The target is a flavin reductase like domain-containing protein from Actinomycetes.

Target sequence: MSCRGAGPTTDEIKAFHRKFVTGVTIVTTGDGGEPRGLALNAFTSVTVTPAMVLVCVAKSSTTHDALFGADHFAVNLLSRDQLDVAGRFATKSPDKFTGLAWHFGEHGCPIIDDSCAHLEAEITMRVRTSTHTVFFGRVLNARSSDAAPLVYLGSAFFDGARLQPMAT

Starting minibinder sequence: RLDIREARRVFREVIELAERRPFSADDQRILTAIRWLLAALEDAERRGDDGFDLDEFEENIRQYSLAQARRLLREYRRRR

Co-folded model of the target and the binder:
């Protein structure tokens, strides 16, 4: 089981990722006044000062080209109560935003109401791979609330308010 | 990969059960996600397409929702 000449299998890579806890985001942009967005957990903070983030978006996503042509994106961190929003954005529906409580932010990105946090970022760099574009953004604003986050771990979703701090 | 025919059947069953039984607040959040997914699958069927992008994280949301629909059916139908 120590064959070093073979790269990891897909199952081995997925098993690794199942150990890495994330939040759940909806990444959004305005497309000529049309709201566009996708569910994503491939988000990270690059640095706090200056504030920079990135998101990794598959080229096959129906939202990719809107982001590629955009000046800005938002990252909406879903709250514990928003598993339904994650489900809504896991579709091709043209109606993803219909009936959803949202508004345009200061920089024209859809902001999902009642999320536990959101930010808007100006796209400063696009790094293309064969399958994805990594969008880097300089953060222009960030807001948070007391709502607990929706948590993703092990291919399952958890209520962030039910996480217990480690005992001392 | 989601088995679309199976998913639609299971999603319809759990939604129908929820009309007859009170579900907890936590389970209602899952059910709302299931309703959106079912509507999307039915709309895709009307259009004659596969209904979903192949984005990995979005597929994981759909697979999780199917697994939860099956759990809800077992729990809310369970005798003894």
């Amino acid at each position: 089981m120590s064959c070093r000449g073979a790269g990891p299998t897909t199952d081995e890579i997925k098993a690794f990722h199942r150990k890495f806890v994330t939040g759940v985001t909806i990444v959004t942009t305005g497309d000529g006044g049309e709201p566009r967005g996708l569910a994503l957990n491939a988000f990270t903070s690059v640095t706090v000062t200056p504030a920079m983030v990135l998101v990794c978006v598959a080229k096959s996503s129906t939202t990719h080209d809107a982001l590629f042509g955009a000046d800005h994106f938002a990252v909406n961190l879903l709250s514990r109560d928003q598993l339904d929003v994650a489900g809504r954005f896991a579709t091709k529906s043209p109606d993803k935003f219909t009936g959803l409580a949202w508004h345009f932010g200061e920089h024209g990105c859809p902001i999902i109401d009642d999320s536990c946090a959101h930010l808007e970022a100006e796209i400063t760099m696009r790094v293309r791979t064969s399958t994805h574009t990594v969008f880097f953004g300089r953060v222009l604003n960030a807001r948070s609330s007391d709502a607990a986050p929706l948590v993703y771990l092990g291919s399952a979703f958890f209520d962030g308010a039910r996480l217990q701090p480690m005992a001392t | 990969r989601l088995d679309i025919r199976e998913a639609r059947r299971v999603f319809r069953e759990v939604i129908e059960l929820a009309e007859r039984r009170p579900f907890s607040a936590d389970d209602q959040r899952i059910l709302t996600a299931i309703r959106w997914l079912l509507a999307a699958l039915e709309d895709a069927e009307r259009r004659g397409d596969d209904g979903f992008d192949l984005d990995e994280f979005e597929e994981n949301i759909r697979q999780y929702s199917l697994a939860q629909a099956r759990r809800l059916l077992r729990e809310y139908r369970r005798r003894r």

All structures and binding outcomes here are computed, not measured.

## Round 1: position 67

A to R at position 67, in the binder's third helix, is favored by the calculation. The alanine has no consistent target contact, whereas arginine hydrogen-bonds to the backbone of target S155. Its length probably brings a donor within reach. The replacement joins the parent sequence, the running best on which each round builds.

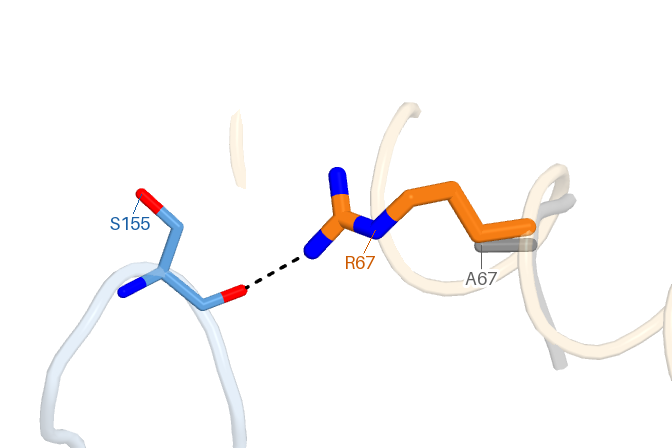
A to R at position 67 beside target S155, with the old side chain gray, the new one orange and the target blue. Throughout, dashed lines are the polar contacts of just the one model drawn; the description keeps to bonds found in a majority of the models.

## Round 2: position 52

F to H at position 52, in a binder loop, leaves predicted affinity about the same. Phenylalanine rests against target T91, while histidine only grazes target K92, and binder R62 loses its hydrogen bond to the target A90 backbone. Neither lost contact appears essential. The parent sequence keeps F52.

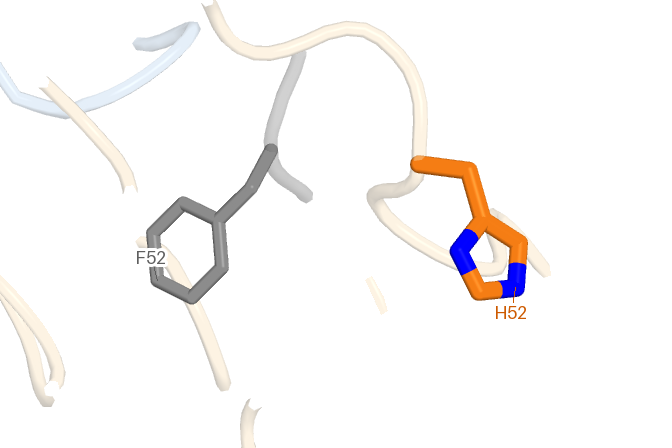
F to H at position 52, with the old binder superimposed on the new pose.

## Round 3: position 53

D to E at position 53, in the same loop, underperforms in silico. Aspartate sits against target S61 and K92 and hydrogen-bonds to T62, including its backbone. Glutamate merely brushes K92. The charge is unchanged, so the extra length probably displaces the carboxylate from its partners. D53 stays.

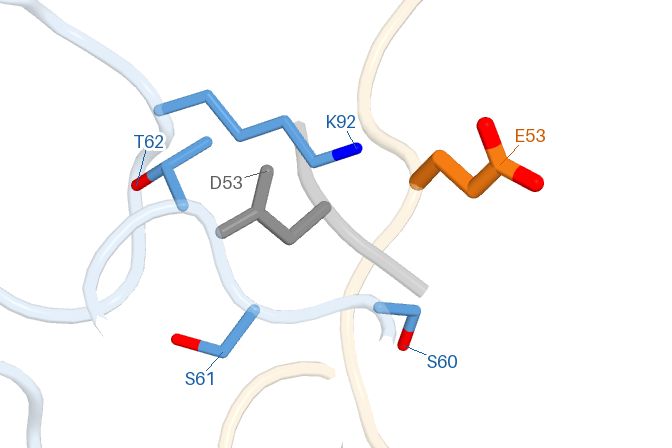
D to E at position 53, with target S60, S61, T62 and K92.

## Round 4: position 57

The calculation disfavors F to Y at position 57, in the binder's third helix. Phenylalanine nestles among target V24, A39, L40, N41, Y152 and F157, and tyrosine loses V24 and F157. Binder I30 also leaves target L83, and binder E58 loses its hydrogen bond to the target A39 backbone, although binder E56 gains a salt bridge with target K14. The hydroxyl may sit awkwardly in this largely nonpolar pocket, with part of the cost arising elsewhere. F57 is retained.

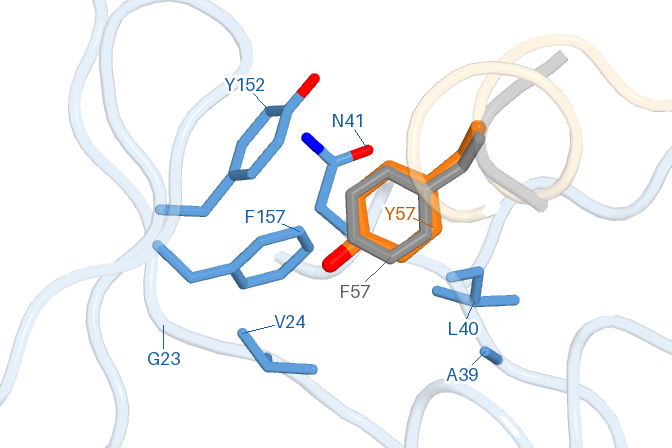
F to Y at position 57 among target G23, V24, A39, L40, N41, Y152 and F157.

## Round 5: position 57

F to L at position 57 is expected to reduce affinity. Leucine also gives up target V24 and F157, suggesting that it is too small to fill the pocket. A salt bridge from binder D50 to target K92 and packing between binder N60 and target Y152 appear but do not compensate. The replacement is dropped.

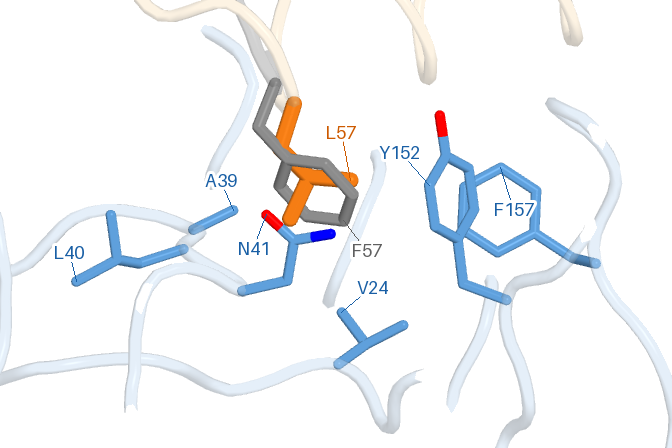
F to L at position 57 among target V24, A39, L40, N41, Y152 and F157.

## Round 6: position 53

D to H at position 53 is disfavored by the calculation. Histidine only skims target S60, losing aspartate's hydrogen bonds to T62 and its packing with S61 and K92. Binder I30 also separates from target L83. A compact carboxylate seems to suit this polar site better than a ring, and D53 remains.

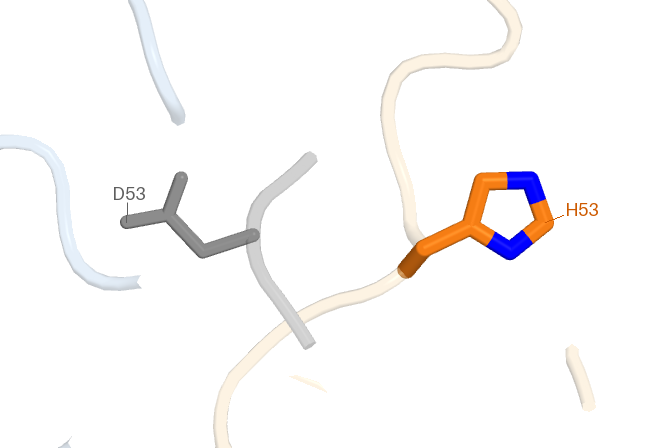
D to H at position 53, with the old binder overlaid on the new pose.

## Round 7: position 62

R to M at position 62, in the third helix, makes little difference in silico. Arginine's hydrogen bond to the target A90 backbone disappears, and methionine finds no lasting partner. Binder E58 also loses its bond to the target A39 backbone, so these bonds seem to add little overall. The parent sequence is unchanged.

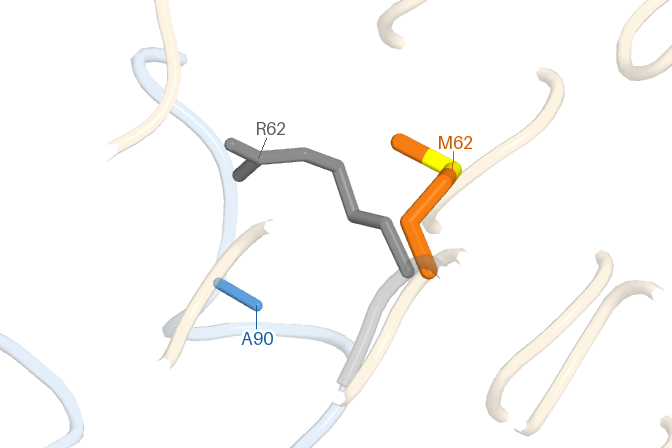
R to M at position 62, with target A90.

## Round 8: position 40

A to D at position 40, in the binder's second helix, is expected to enhance affinity. Aspartate preserves alanine's contact with target T91 and adds a hydrogen bond to the target K92 backbone. Binder W36 gains contact with target S93, while binder E58 loses its bond to the target A39 backbone. The carboxylate, a good acceptor for a backbone NH, plausibly anchors the helix to this target loop. D40 enters the parent sequence.

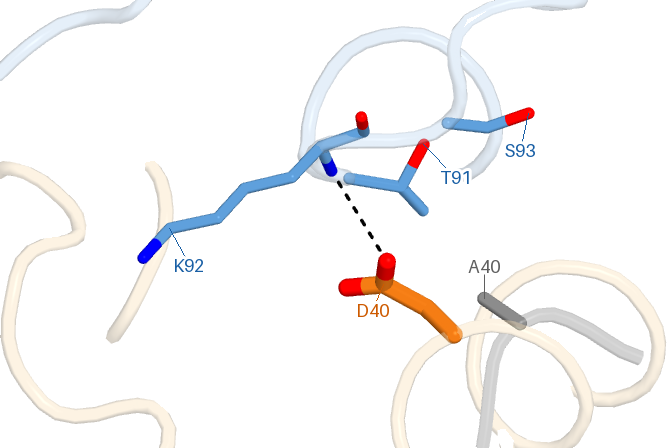
A to D at position 40, with target T91, K92 and S93.

## Round 9: position 58

The calculation is essentially indifferent to E to D at position 58, in the third helix. Both acids lie against target A90, a contact that apparently does not need the longer side chain. E58 stays.

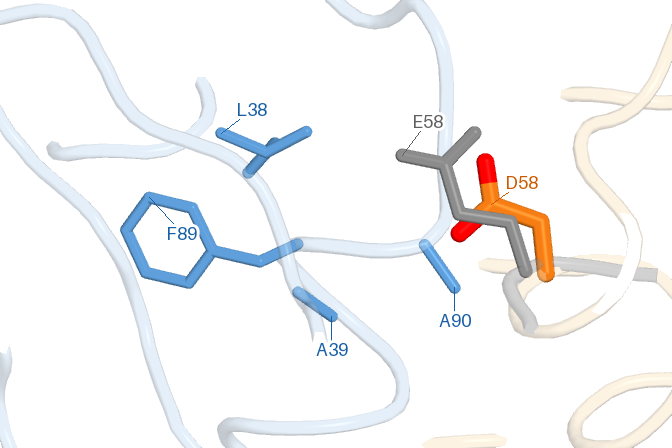
E to D at position 58, with target L38, A39, F89 and A90.

## Round 10: position 57

F to Y at position 57, now alongside binder D40, roughly matches the parent sequence in silico. Tyrosine again loses target V24 and F157, and binder I61 loses target A86. The pocket contacts therefore do not explain the difference from round 4, and tyrosine's cost may depend on the surrounding interface. F57 is kept.

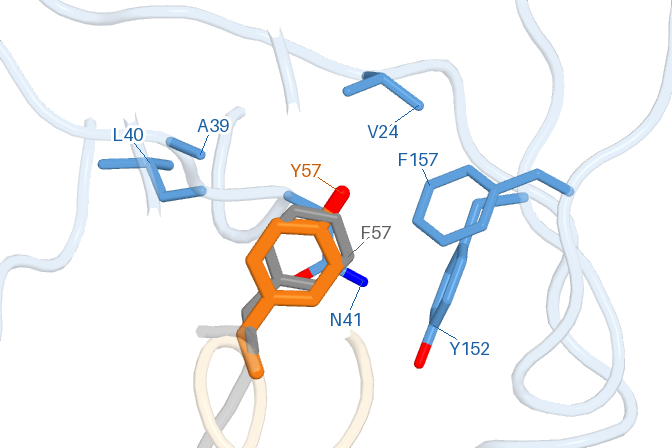
F to Y at position 57, with target V24, A39, L40, N41, Y152 and F157.

## Round 11: position 57

F to K at position 57 underperforms in silico. Lysine holds on to target A39, L40 and N41 but loses V24, Y152 and F157, although binder N60 now leans against Y152. A flexible, charged side chain is probably a poor substitute for a ring in this nonpolar pocket. The parent sequence stands.

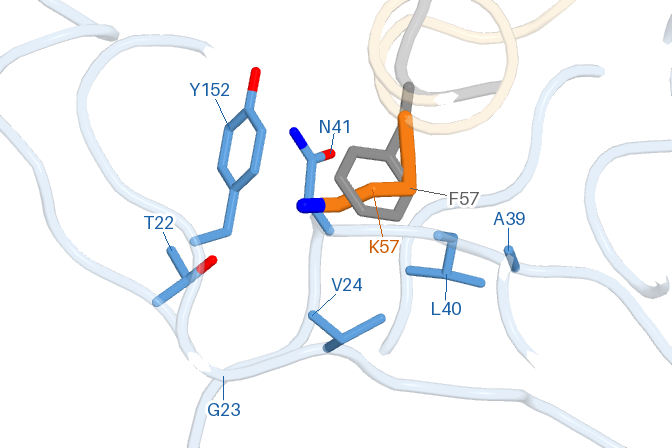
F to K at position 57 among target T22, G23, V24, A39, L40, N41 and Y152.

## Round 12: position 60

The calculation favors N to G at position 60, in the third helix. Asparagine hydrogen-bonds to target Y152, which glycine scarcely reaches. The backbone of binder D53 gains a hydrogen bond to target K92, and binder I61 loses contact with target A86. Removing the side chain may let the binder settle differently, but glycine usually destabilizes helices, and the contacts give no clear explanation. G60 is carried forward.

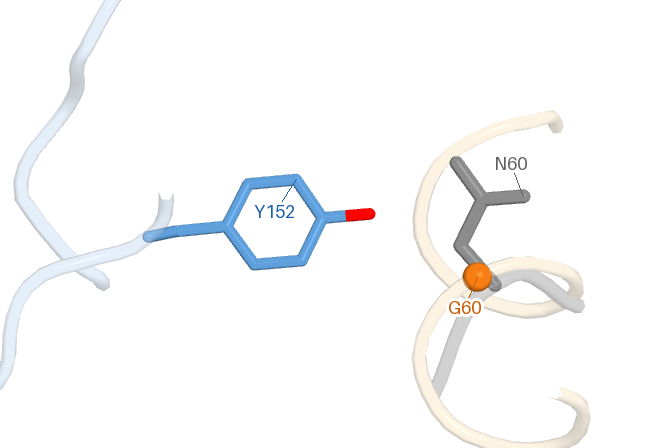
N to G at position 60, with target Y152.

## Round 13: position 51

Predicted affinity holds about level with G to D at position 51, in the binder loop. Neither residue engages the target consistently, which probably explains why the added charge matters little. The parent sequence keeps G51.

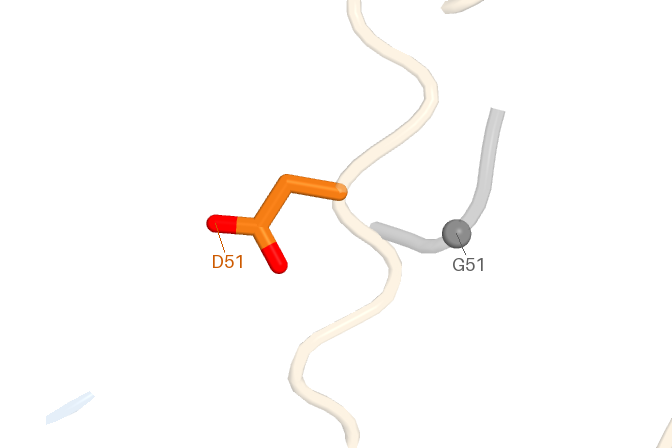
A close-up of G to D at position 51.

## Round 14: position 33

A to K at position 33, in the second helix, is expected to reduce affinity sharply. Alanine lightly meets target L83, D84 and G87, whereas lysine presses against G87. Binder W36 and L37 gain packing with target T91, as does binder D40 with target K92. However, binder R29, T32 and D53 lose theirs with target D81, D84 and S60, respectively. The long side chain likely wedges between the facing helices and shifts the binder. A33 stays.

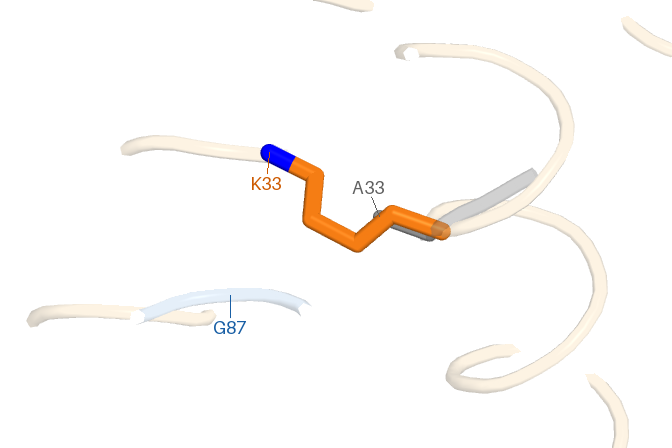
A to K at position 33 beside target G87, with the old binder superimposed on the new pose.

## Round 15: position 36

W to F at position 36, also in the second helix, is disfavored by the calculation. Tryptophan spans target R88, S93, D95 and K96, while phenylalanine retains only R88. The smaller ring apparently covers too little of this surface, despite new contacts of binder L54 with target K92 and binder I61 with target A86. W36 is retained.

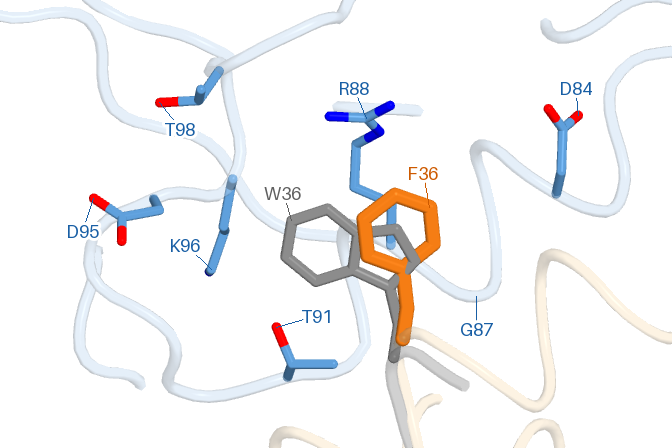
W to F at position 36, with target D84, G87, R88, T91, D95, K96 and T98.

## The final design

The best design overall combines A to R at position 67, A to D at position 40 and N to G at position 60. It far outperforms the starting sequence in silico, and its interface is predicted with confidence.

Final sequence: RLDIREARRVFREVIELAERRPFSADDQRILTAIRWLLADLEDAERRGDDGFDLDEFEEGIRQYSLRQARRLLREYRRRR

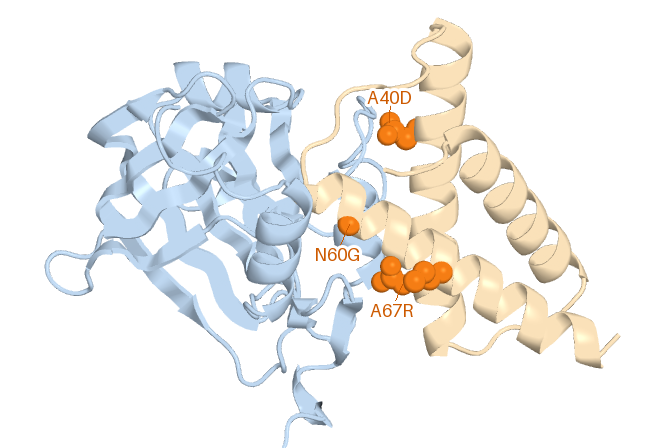
The whole final complex, with the target pale blue, the binder pale orange and side chains that differ from the start as orange spheres.

## What the predictions favor

The predictions favor two aromatic anchors on the binder: phenylalanine at 57, in the pocket lined by target V24, L40, Y152 and F157, and tryptophan at 36, across target R88 and the following loop. Binder I61 and Y64 extend the packing around target F157, while binder R29 and E56 form salt bridges with target D81 and K14, though these positions are untested.

The preferred polar residues have a suitable reach: aspartate at 40 for the target K92 backbone, aspartate at 53 near target S60 and K92, and arginine at 67 for the target S155 backbone. Small residues are preferred at 33, facing target G87, and at 60, beside target Y152. Binder positions 51, 52, 58 and 62 tolerate the replacements tried, without predicted gain.

The calculations argue against leucine or lysine at 57, where tyrosine is at best neutral, and against glutamate or histidine at 53, phenylalanine at 36 and, most strongly, lysine at 33.